The surface this binder covers on the corrinoid adenosyltransferase from Lentisphaeria is a mix of helices and loops. It has a hydrophobic patch on the helices, a polar stretch rich in charged side chains, and loops bearing tryptophans. All the structures here are computed, and the binding outcomes are judged from those predicted interfaces rather than measured.

The target sequence is MLDESAKGLLLNVTGDGKGKSTSAFGTVIRALGWGWNVLLLQFVKGTMETGEKRFFDSLHAPNLEFAQLGAGASWEPGDHAALARQGWLRAEKELVSPRWQLVVFDELNIALHYKWLPLDEVLGSLRSRRPDLNVMITGRYAPRELLDMSDLVSEIKAVRHPYERGIPARKGIDF

The starting design, a 75-residue minibinder with three helices, is GSEEIIEEIRKIMKKFLENAFDLKKLYELYKELEKVKEKVKDSDDEEVKMLVDLAMIIVENNIDAVEMLYYLFGV

Modelled complex:
């Protein structure tokens, strides 16, 4: 059993390479395996049926809560800032909730990059979170200020892709 | 222009929603989005560049989840 009284860590997985979401999903699975209560909140995506939603629903893990914040299709023109702000109001409440050992904010870096959420307010909420709460944030374009306050930063780089060598796309290698 | 790019994104994302568990199709759609991103990389239209990025993020996350199902659970 992990020491649940230890100081909570702030983790950020960023960069232009593949694997950011896979890292988050792997972290969730490991935490669930140790009996942790885990909250996974996705920014950017609205309430739509996606592969990851179907996957996490299929696990039937009683200690996992998964939610997509906002509504509809994010690739359409729209008031993305309003949707992100609604989602962040929930996220702020969860940061002080005694329920969770891990909260994952998938794609929060994107919401900050496009200025849908005020950076200083988000940083303030993270600093004021429950002291033993672990938080993992993912996405491209992580703001420098957020990385500076993080305990662990992982940057995934796109070093080489098979197409650069004329190799056809293959399952699991290209993405 | 920008309206044509937004419509191209819509067509790709419609196919994405119709093929959300087909890895081969998902890889093809992601490659189509990369071509759209290249078309707009120097555009002054920040919204269109953002919409392409958002579409790519959504498809990439879905690919990761479907790959997890295939590798972890043998589906």
């Amino acid at each position: 059993m992990l020491d649940e009284s230890a100081k909570g860590l702030l983790l950020n997985v960023t960069g232009d390479g593949k694997g950011k979401s896979t890292s988050a999903f792997g972290t969730v699975i490991r935490a669930l395996g140790w009996g942790w209560n885990v909250l996974l909140l996705q920014f950017v995506k609205g309430t739509m049926e996606t592969g990851e939603k179907r996957f996490f629903d299929s696990l039937h893990a009683p200690n996992l809560e998964f939610a997509q914040l906002g509504a509809g299709a994010s690739w359409e023109p729209g008031d993305h800032a309003a949707l992100a702000r609604q989602g962040w109001l929930r996220a702020e409440k969860e940061l002080v909730s005694p329920r969770w050992q891990l909260v994952v904010f998938d794609e929060l870096n994107i919401a900050l990059h496009y200025k849908w959420l005020p950076l200083d307010e988000v940083l303030g909420s993270l600093r004021s979170r429950r002291p033993d709460l672990n938080v993992m944030i993912t996405g491209r374009y992580a703001p420098r200020e957020l990385l500076d306050m993080s305990d662990l930063v992982s940057e995934i780089k796109a070093v080489r892709h098979p197409y650069e060598r004329g190799i056809p796309a293959r399952k699991g290698i290209d993405f | 222009g920008s309206e044509e790019i937004i419509e191209e994104i819509r067509k790709i994302m419609k196919k994405f929603l119709e093929n959300a568990f087909d890895l081969k199709k998902l890889y093809e759609l992601y490659k189509e989005l990369e071509k759209v991103k290249e078309k707009v990389k120097d555009s002054d239209d920040e919204e269109v560049k953002m919409l392409v990025d958002l579409a790519m993020i959504i498809v990439e996350n879905n690919i990761d989840a479907v790959e997890m199902l295939y590798y972890l659970f043998g589906v």

Binder helix 3 makes most of the contacts, running from target Trp75 and Trp116, past Arg140 and Glu107, to Phe25 and Phe55. Helix 1 helps cover the target's Trp75 loop. Each step modifies the working design, meaning the best one so far, and substitutions carry forward only when they improve on it.

Step 1 pairs L54E with I57V in helix 3, where binder Leu54 rests against target Trp116 and binder Ile57 against target Ile110. According to the prediction, the pair makes the binder no better or worse at holding the target. The glutamate touches target Val44, Ser74, His80 and Trp116, and the valine meets target Glu107. Binder Leu72 picks up target Phe55, while binder Asp53 loses its hydrogen bond to target Tyr141, so gains and losses may cancel.

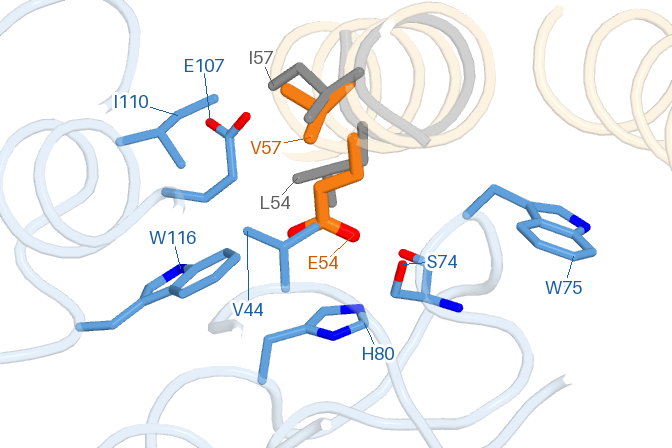
L54E and I57V among target Val44, Ser74, His80, Glu107, Ile110 and Trp116, with old side chains gray, new ones orange and target residues blue. Only one of the repeated predictions is pictured each time, with dashes for its possible hydrogen bonds; the description keeps to bonds found in a majority of the models.

Step 2 tries A55L and E60R, also in helix 3. Binder Ala55 grazes target Trp75, and binder Glu60 forms a salt bridge with target Arg140. Predicted affinity is greatly diminished versus the working design, and the binder cannot be placed reliably. Putting one arginine opposite another plausibly turns attraction into repulsion, though crowding by the leucine could contribute too.

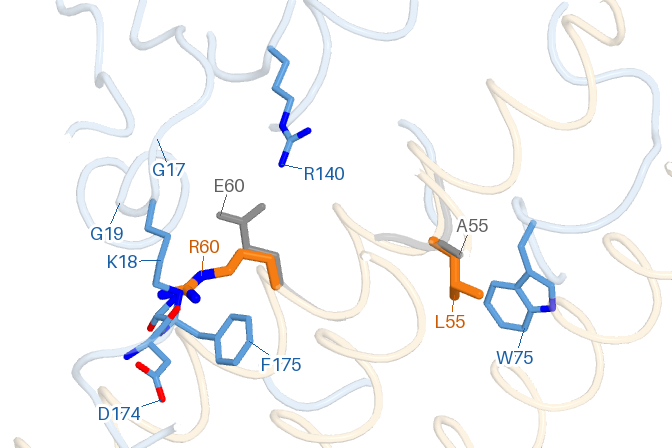
E60R and A55L laid onto the earlier design's pose, near target Lys18, Trp75 and Arg140.

Step 3 is D53I alone, replacing a helix 3 aspartate that hydrogen bonds to target Tyr114 and Tyr141. The substitution is predicted to be strongly unfavorable for binding, with no dependable bound arrangement. Isoleucine's side chain cannot accept hydrogen bonds from the tyrosine hydroxyls, so the likely cost is a lost polar anchor.

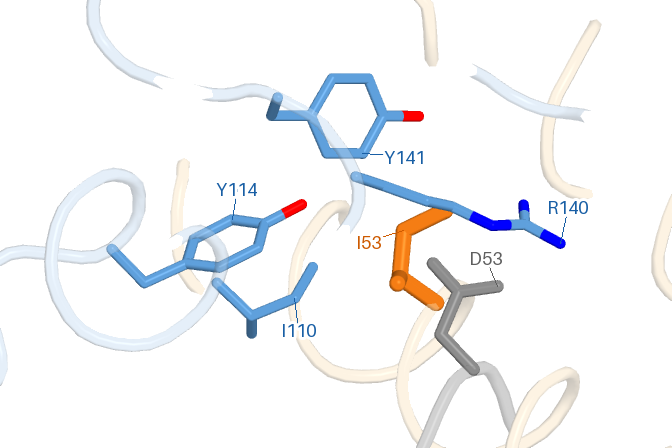
D53I beside target Ile110, Tyr114, Arg140 and Tyr141.

Step 4 combines E60D and L69F, changing the binder's partner for target Arg140 and a helix 3 leucine lying on target Phe55. The variant's modelled binding parallels the working design. The binder shifts, its Asp60 pairs with target Lys18 and Arg140, and its Ile58 reaches target Met48, but the new phenylalanine finds no consistent partner. Keeping the negative charge probably helps preserve the interface.

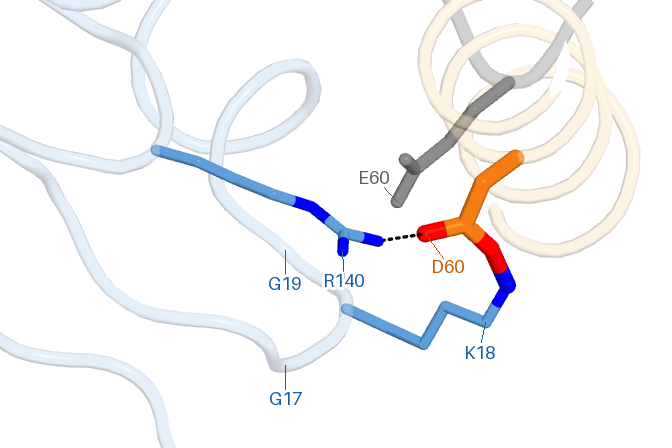
E60D with target Gly17, Lys18, Gly19 and Arg140.

Step 5 moves to helix 2 with Y30K, at a tyrosine that only brushes target Arg140. The prediction has the binder holding the target about as well as before. The lysine makes no lasting contact, although elsewhere binder Ile57, Ile58 and Tyr70 pick up target Arg140, Met48 and Gly172, respectively. The original ring seems to contribute little.

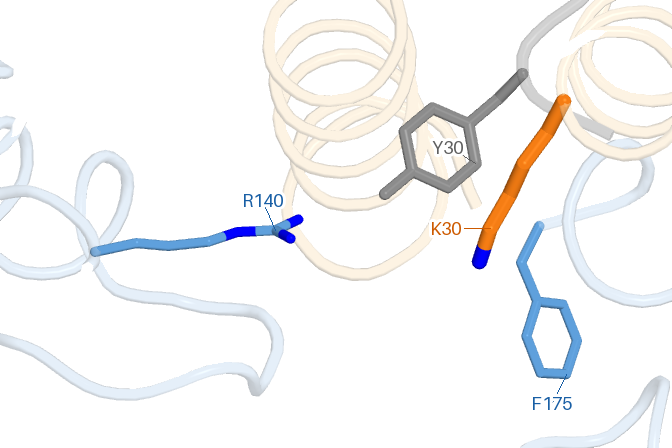
Y30K near target Arg140 and Phe175.

Step 6 brings E47D and D64N to helix 3. Binder Glu47 lightly touches target Pro77 and Gly78, as binder Asp64 does target Ser21 and Thr22. Computed affinity is diminished versus the working design, and the binder's placement becomes uncertain. Such light contacts do not explain the loss, which could come from shortening one acid, neutralizing the other, or both.

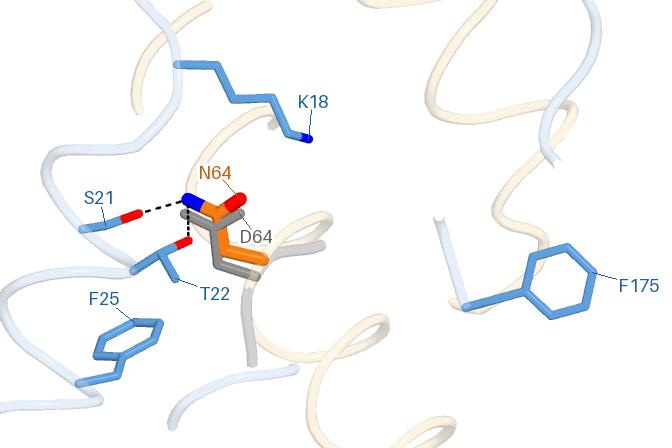
D64N among target Lys18, Ser21, Thr22, Phe25 and Phe175.

Step 7, M13W, enlarges a helix 1 residue that sits against target Trp75. The substitution is expected to be neutral for binding. The new ring touches target Met48, Ala73 and Trp75. Binder Ile6 and Arg10 gain contact with target Trp75 while binder Leu17 and Ile58 lose it, which suggests the packing is mostly redistributed.

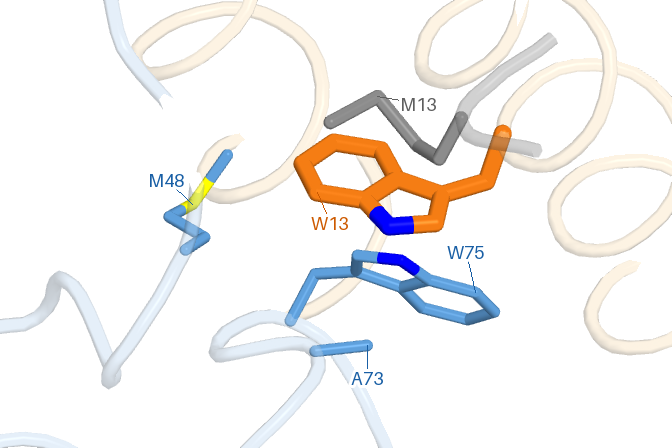
M13W with target Met48, Ala73 and Trp75.

Step 8 is L51F, at a helix 3 leucine lying along target Trp75, Glu76 and Pro77. The variant's predicted binding is on a par with the working design. Phenylalanine covers the same residues, and binder Phe21 adds a contact with target Thr50. Either hydrophobic side chain apparently suits the loop around target Trp75.

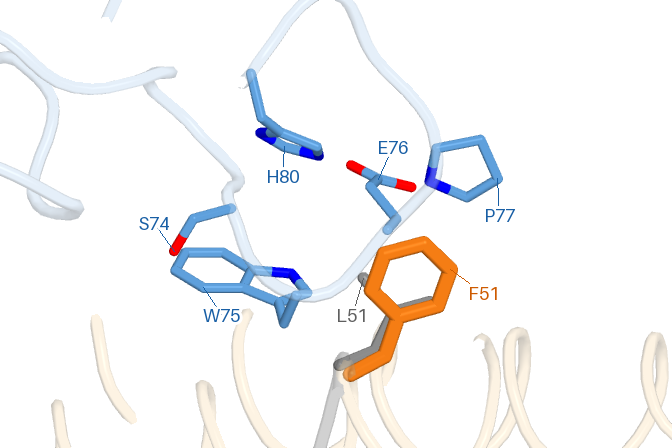
L51F beside target Ser74, Trp75, Glu76, Pro77 and His80.

Step 9 joins L23K in helix 2 with I57W. Binder Leu23 has no regular target contact, while binder Ile57 leans on target Ile110. According to the prediction, the pair makes the binder far worse at holding the target, and no trustworthy pose emerges. Since the smaller valine is tolerated at binder position 57 in step 1, tryptophan may simply be too big, but the lysine cannot be cleared of blame.

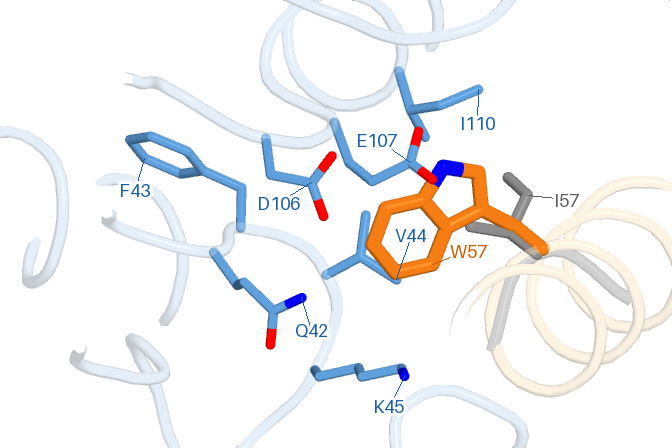
I57W laid onto the earlier design's pose, among target Gln42, Val44, Lys45, Asp106, Glu107 and Ile110.

Step 10 makes M50W and E67S, toward opposite ends of helix 3. Binder Met50 nestles among target His80, Tyr114 and Trp116, and binder Glu67 skims target Phe175. Expected affinity falls far below that of the working design, with no reliable placement. A rigid indole might not fit where flexible methionine does, although the loss of the glutamate is not tested separately.

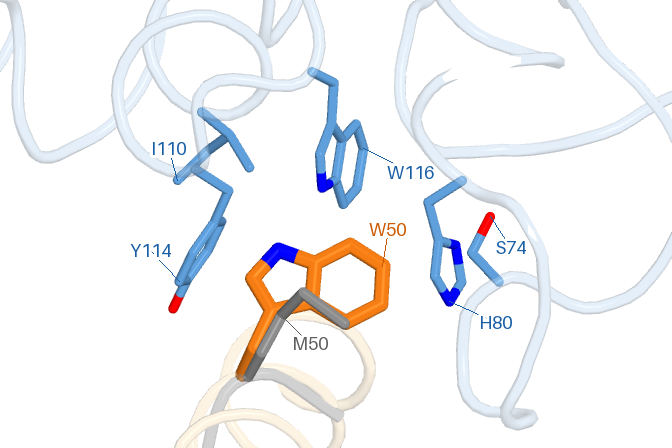
M50W laid onto the earlier design's pose, near target His80, Ile110, Tyr114 and Trp116.

Step 11 puts two tyrosines into helix 3, A55Y and I63Y. The alanine just reaches target Trp75, and the isoleucine has no stable target partner. The pair is computed to be unfavorable for binding, leaving the pose unresolved. As in step 2, enlarging binder Ala55 accompanies a loss, hinting at limited room, but neither step isolates it.

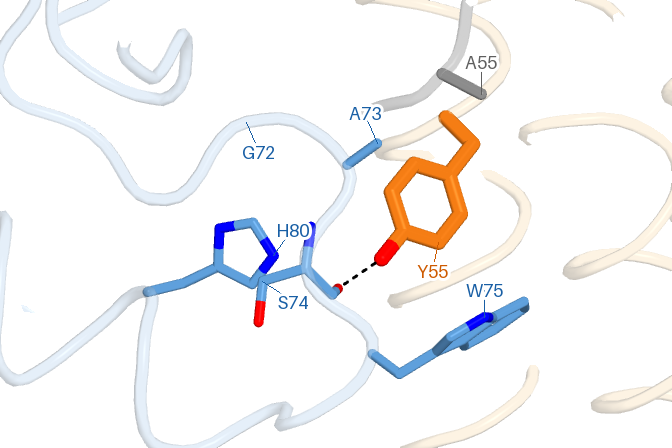
A55Y with target Gly72, Ala73, Ser74, Trp75 and His80.

Step 12, Y30D, revisits the binder tyrosine at the edge of target Arg140. In the model, the variant binds about as well as the working design. The pose moves, and the aspartate forms no persistent target contact. With both charges tolerated, this position looks peripheral, and a nearby arginine evidently does not guarantee a salt bridge.

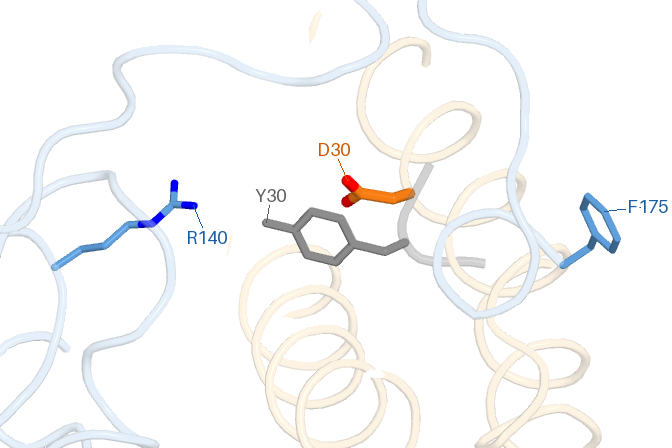
Y30D near target Arg140 and Phe175.

Step 13 combines L23Y and L54K. Binder Leu23 lacks a steady partner, whereas binder Leu54 contacts target Trp116. The prediction makes this binder much worse at holding the target and offers no dependable pose. Glutamate is tolerated at binder position 54 in step 1, so lost hydrophobicity alone is a poor explanation. Lysine's positive charge or length may matter, as may the tyrosine.

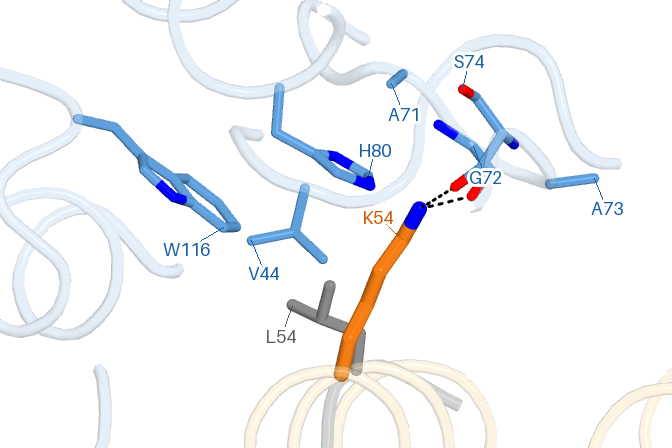
L54K among target Val44, Ala73, Ser74, His80 and Trp116.

Step 14 is M68L, late in helix 3, where the methionine lies against target Phe25 and Ile29. Predicted affinity is improved over the working design, so M68L carries forward. The leucine only lightly touches target Phe25, Ile29 and Phe55, while binder Asn61 gains target Lys45 and binder Leu72 gains target Phe55. A shorter, less flexible hydrophobic side chain may let the rest of the helix seat better.

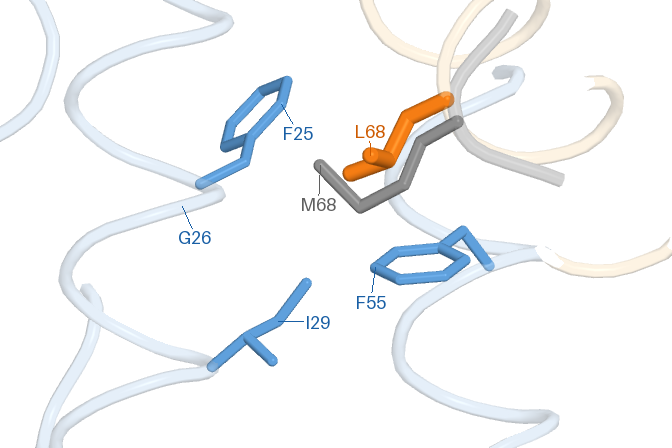
M68L with target Phe25, Gly26, Ile29 and Phe55.

Step 15 tries L54K with I63E on that background. Binder Leu54 now contacts target Val44, Ser74 and Trp116, and binder Ile63 grazes target Lys18. The pair is predicted to be unfavorable for binding, and the bound geometry is uncertain. A second loss involving L54K strengthens the suspicion that lysine suits this site poorly, though it again comes with another substitution.

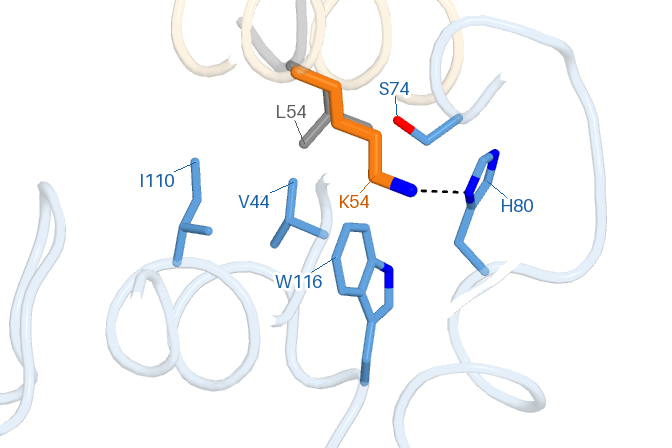
L54K beside target Val44, Ser74, His80, Ile110 and Trp116.

Step 16 pairs A20V, in the loop after helix 1, with L69H. The alanine has no consistent target contact, and the leucine rests on target Phe55. The variant's computed binding outperforms the working design, and both substitutions are kept. The valine reaches target Thr50 and Arg54, and the histidine stays on target Phe55. Binder Leu17 gains target Met48, while binder Leu54 and Ala65 lose target Ser74 and Gly51, respectively. New loop packing is a plausible reason, but the histidine may share the credit.

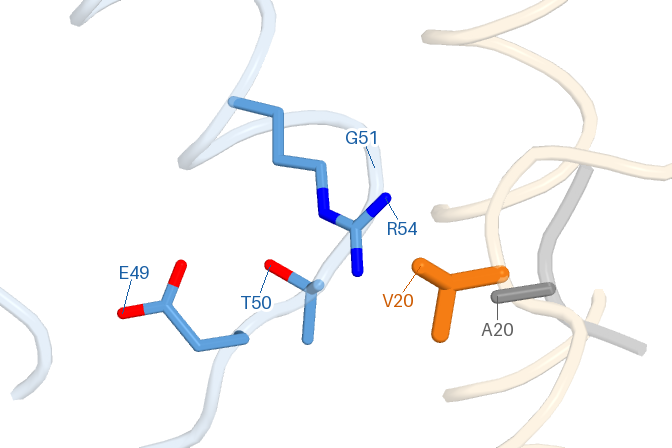
A20V with target Glu49, Thr50, Gly51 and Arg54.

Step 17 trims two helix 3 side chains with I58V and L72V. Binder Ile58 contacts target Lys45 and Trp75, and binder Leu72 contacts target Phe55. According to the prediction, the pair makes the binder better at holding the target, and both join the working design. The valines keep those partners, and binder Val58 adds a backbone hydrogen bond to target Lys45. Binder Leu54 gains target Ser74 and His80, and binder Glu67 gains target Phe175, although binder Leu17 and Val20 let go of target Met48 and Arg54. Together, the smaller side chains may allow a closer fit.

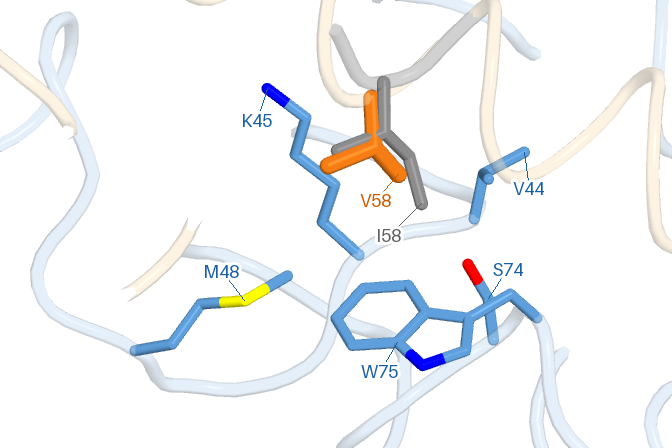
I58V among target Val44, Lys45, Met48, Ser74 and Trp75.

Step 18 is D64E. In the working design, binder Asp64 forms a salt bridge with target Lys18, touches target Ser21 and Thr22, and hydrogen bonds to the threonine. Modelled affinity is retained, so the aspartate stays. The glutamate keeps that hydrogen bond and adds others to the backbone of target Gly19, Ser21 and Thr22, but it touches target Lys18 without the salt bridge. This looks like an even trade.

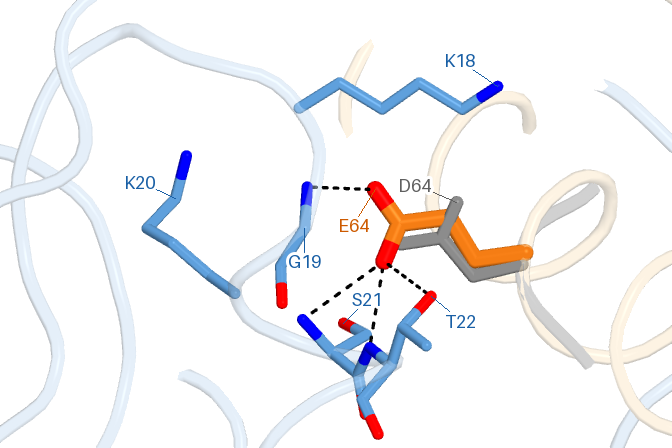
D64E beside target Lys18, Gly19, Lys20, Ser21 and Thr22.

The best design overall comes from step 17 and carries A20V, I58V, M68L, L69H and L72V. It is predicted to bind far better than the starting design, and its interface is modelled with confidence.

Its sequence is GSEEIIEEIRKIMKKFLENVFDLKKLYELYKELEKVKEKVKDSDDEEVKMLVDLAMIVVENNIDAVELHYYVFGV

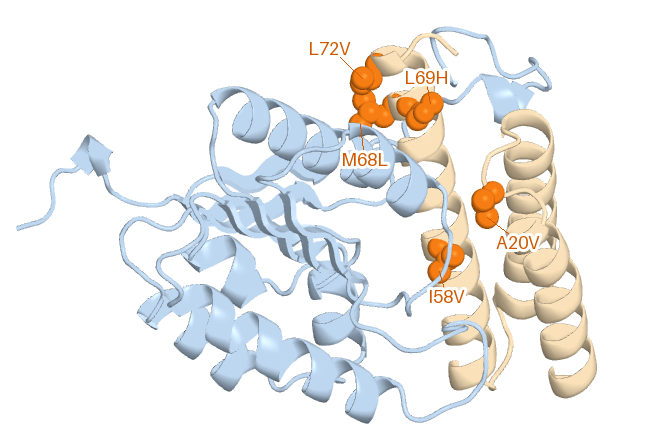
The whole final complex, with the target pale blue, the binder pale orange and side chains that differ from the start shown as orange spheres.

What the predictions favor against this target is a long helix with polar anchors set among modestly sized hydrophobic side chains. The anchors are binder Asp53 facing target Tyr114, an acid at binder position 60 facing target Arg140, and an acid at position 64 near target Lys18 and Thr22. Aspartate or glutamate appears to serve at the latter two. Binder Asn61 and Asn62 also supply hydrogen bonds, though neither is varied.

For packing, the predictions favor leucine at binder position 68 on the target's Phe25, Ile29 and Phe55 patch. Valines at binder positions 58 and 72 are favored as a pair, as are binder Val20 and His69. Binder Met50, Leu54 and Ile57 cover the region around target Trp116 and Ile110. Beside target Trp75, binder positions 13 and 51 accept larger aromatics without a predicted gain, and binder position 30, near target Arg140, seems largely free to vary.

The clearest thing to avoid is exchanging binder Asp53 for a hydrophobic residue such as isoleucine. With the caution due to paired substitutions, the predictions also argue against arginine at binder position 60, lysine at 54, asparagine at 64, and bulky side chains at 50, 55 and 57.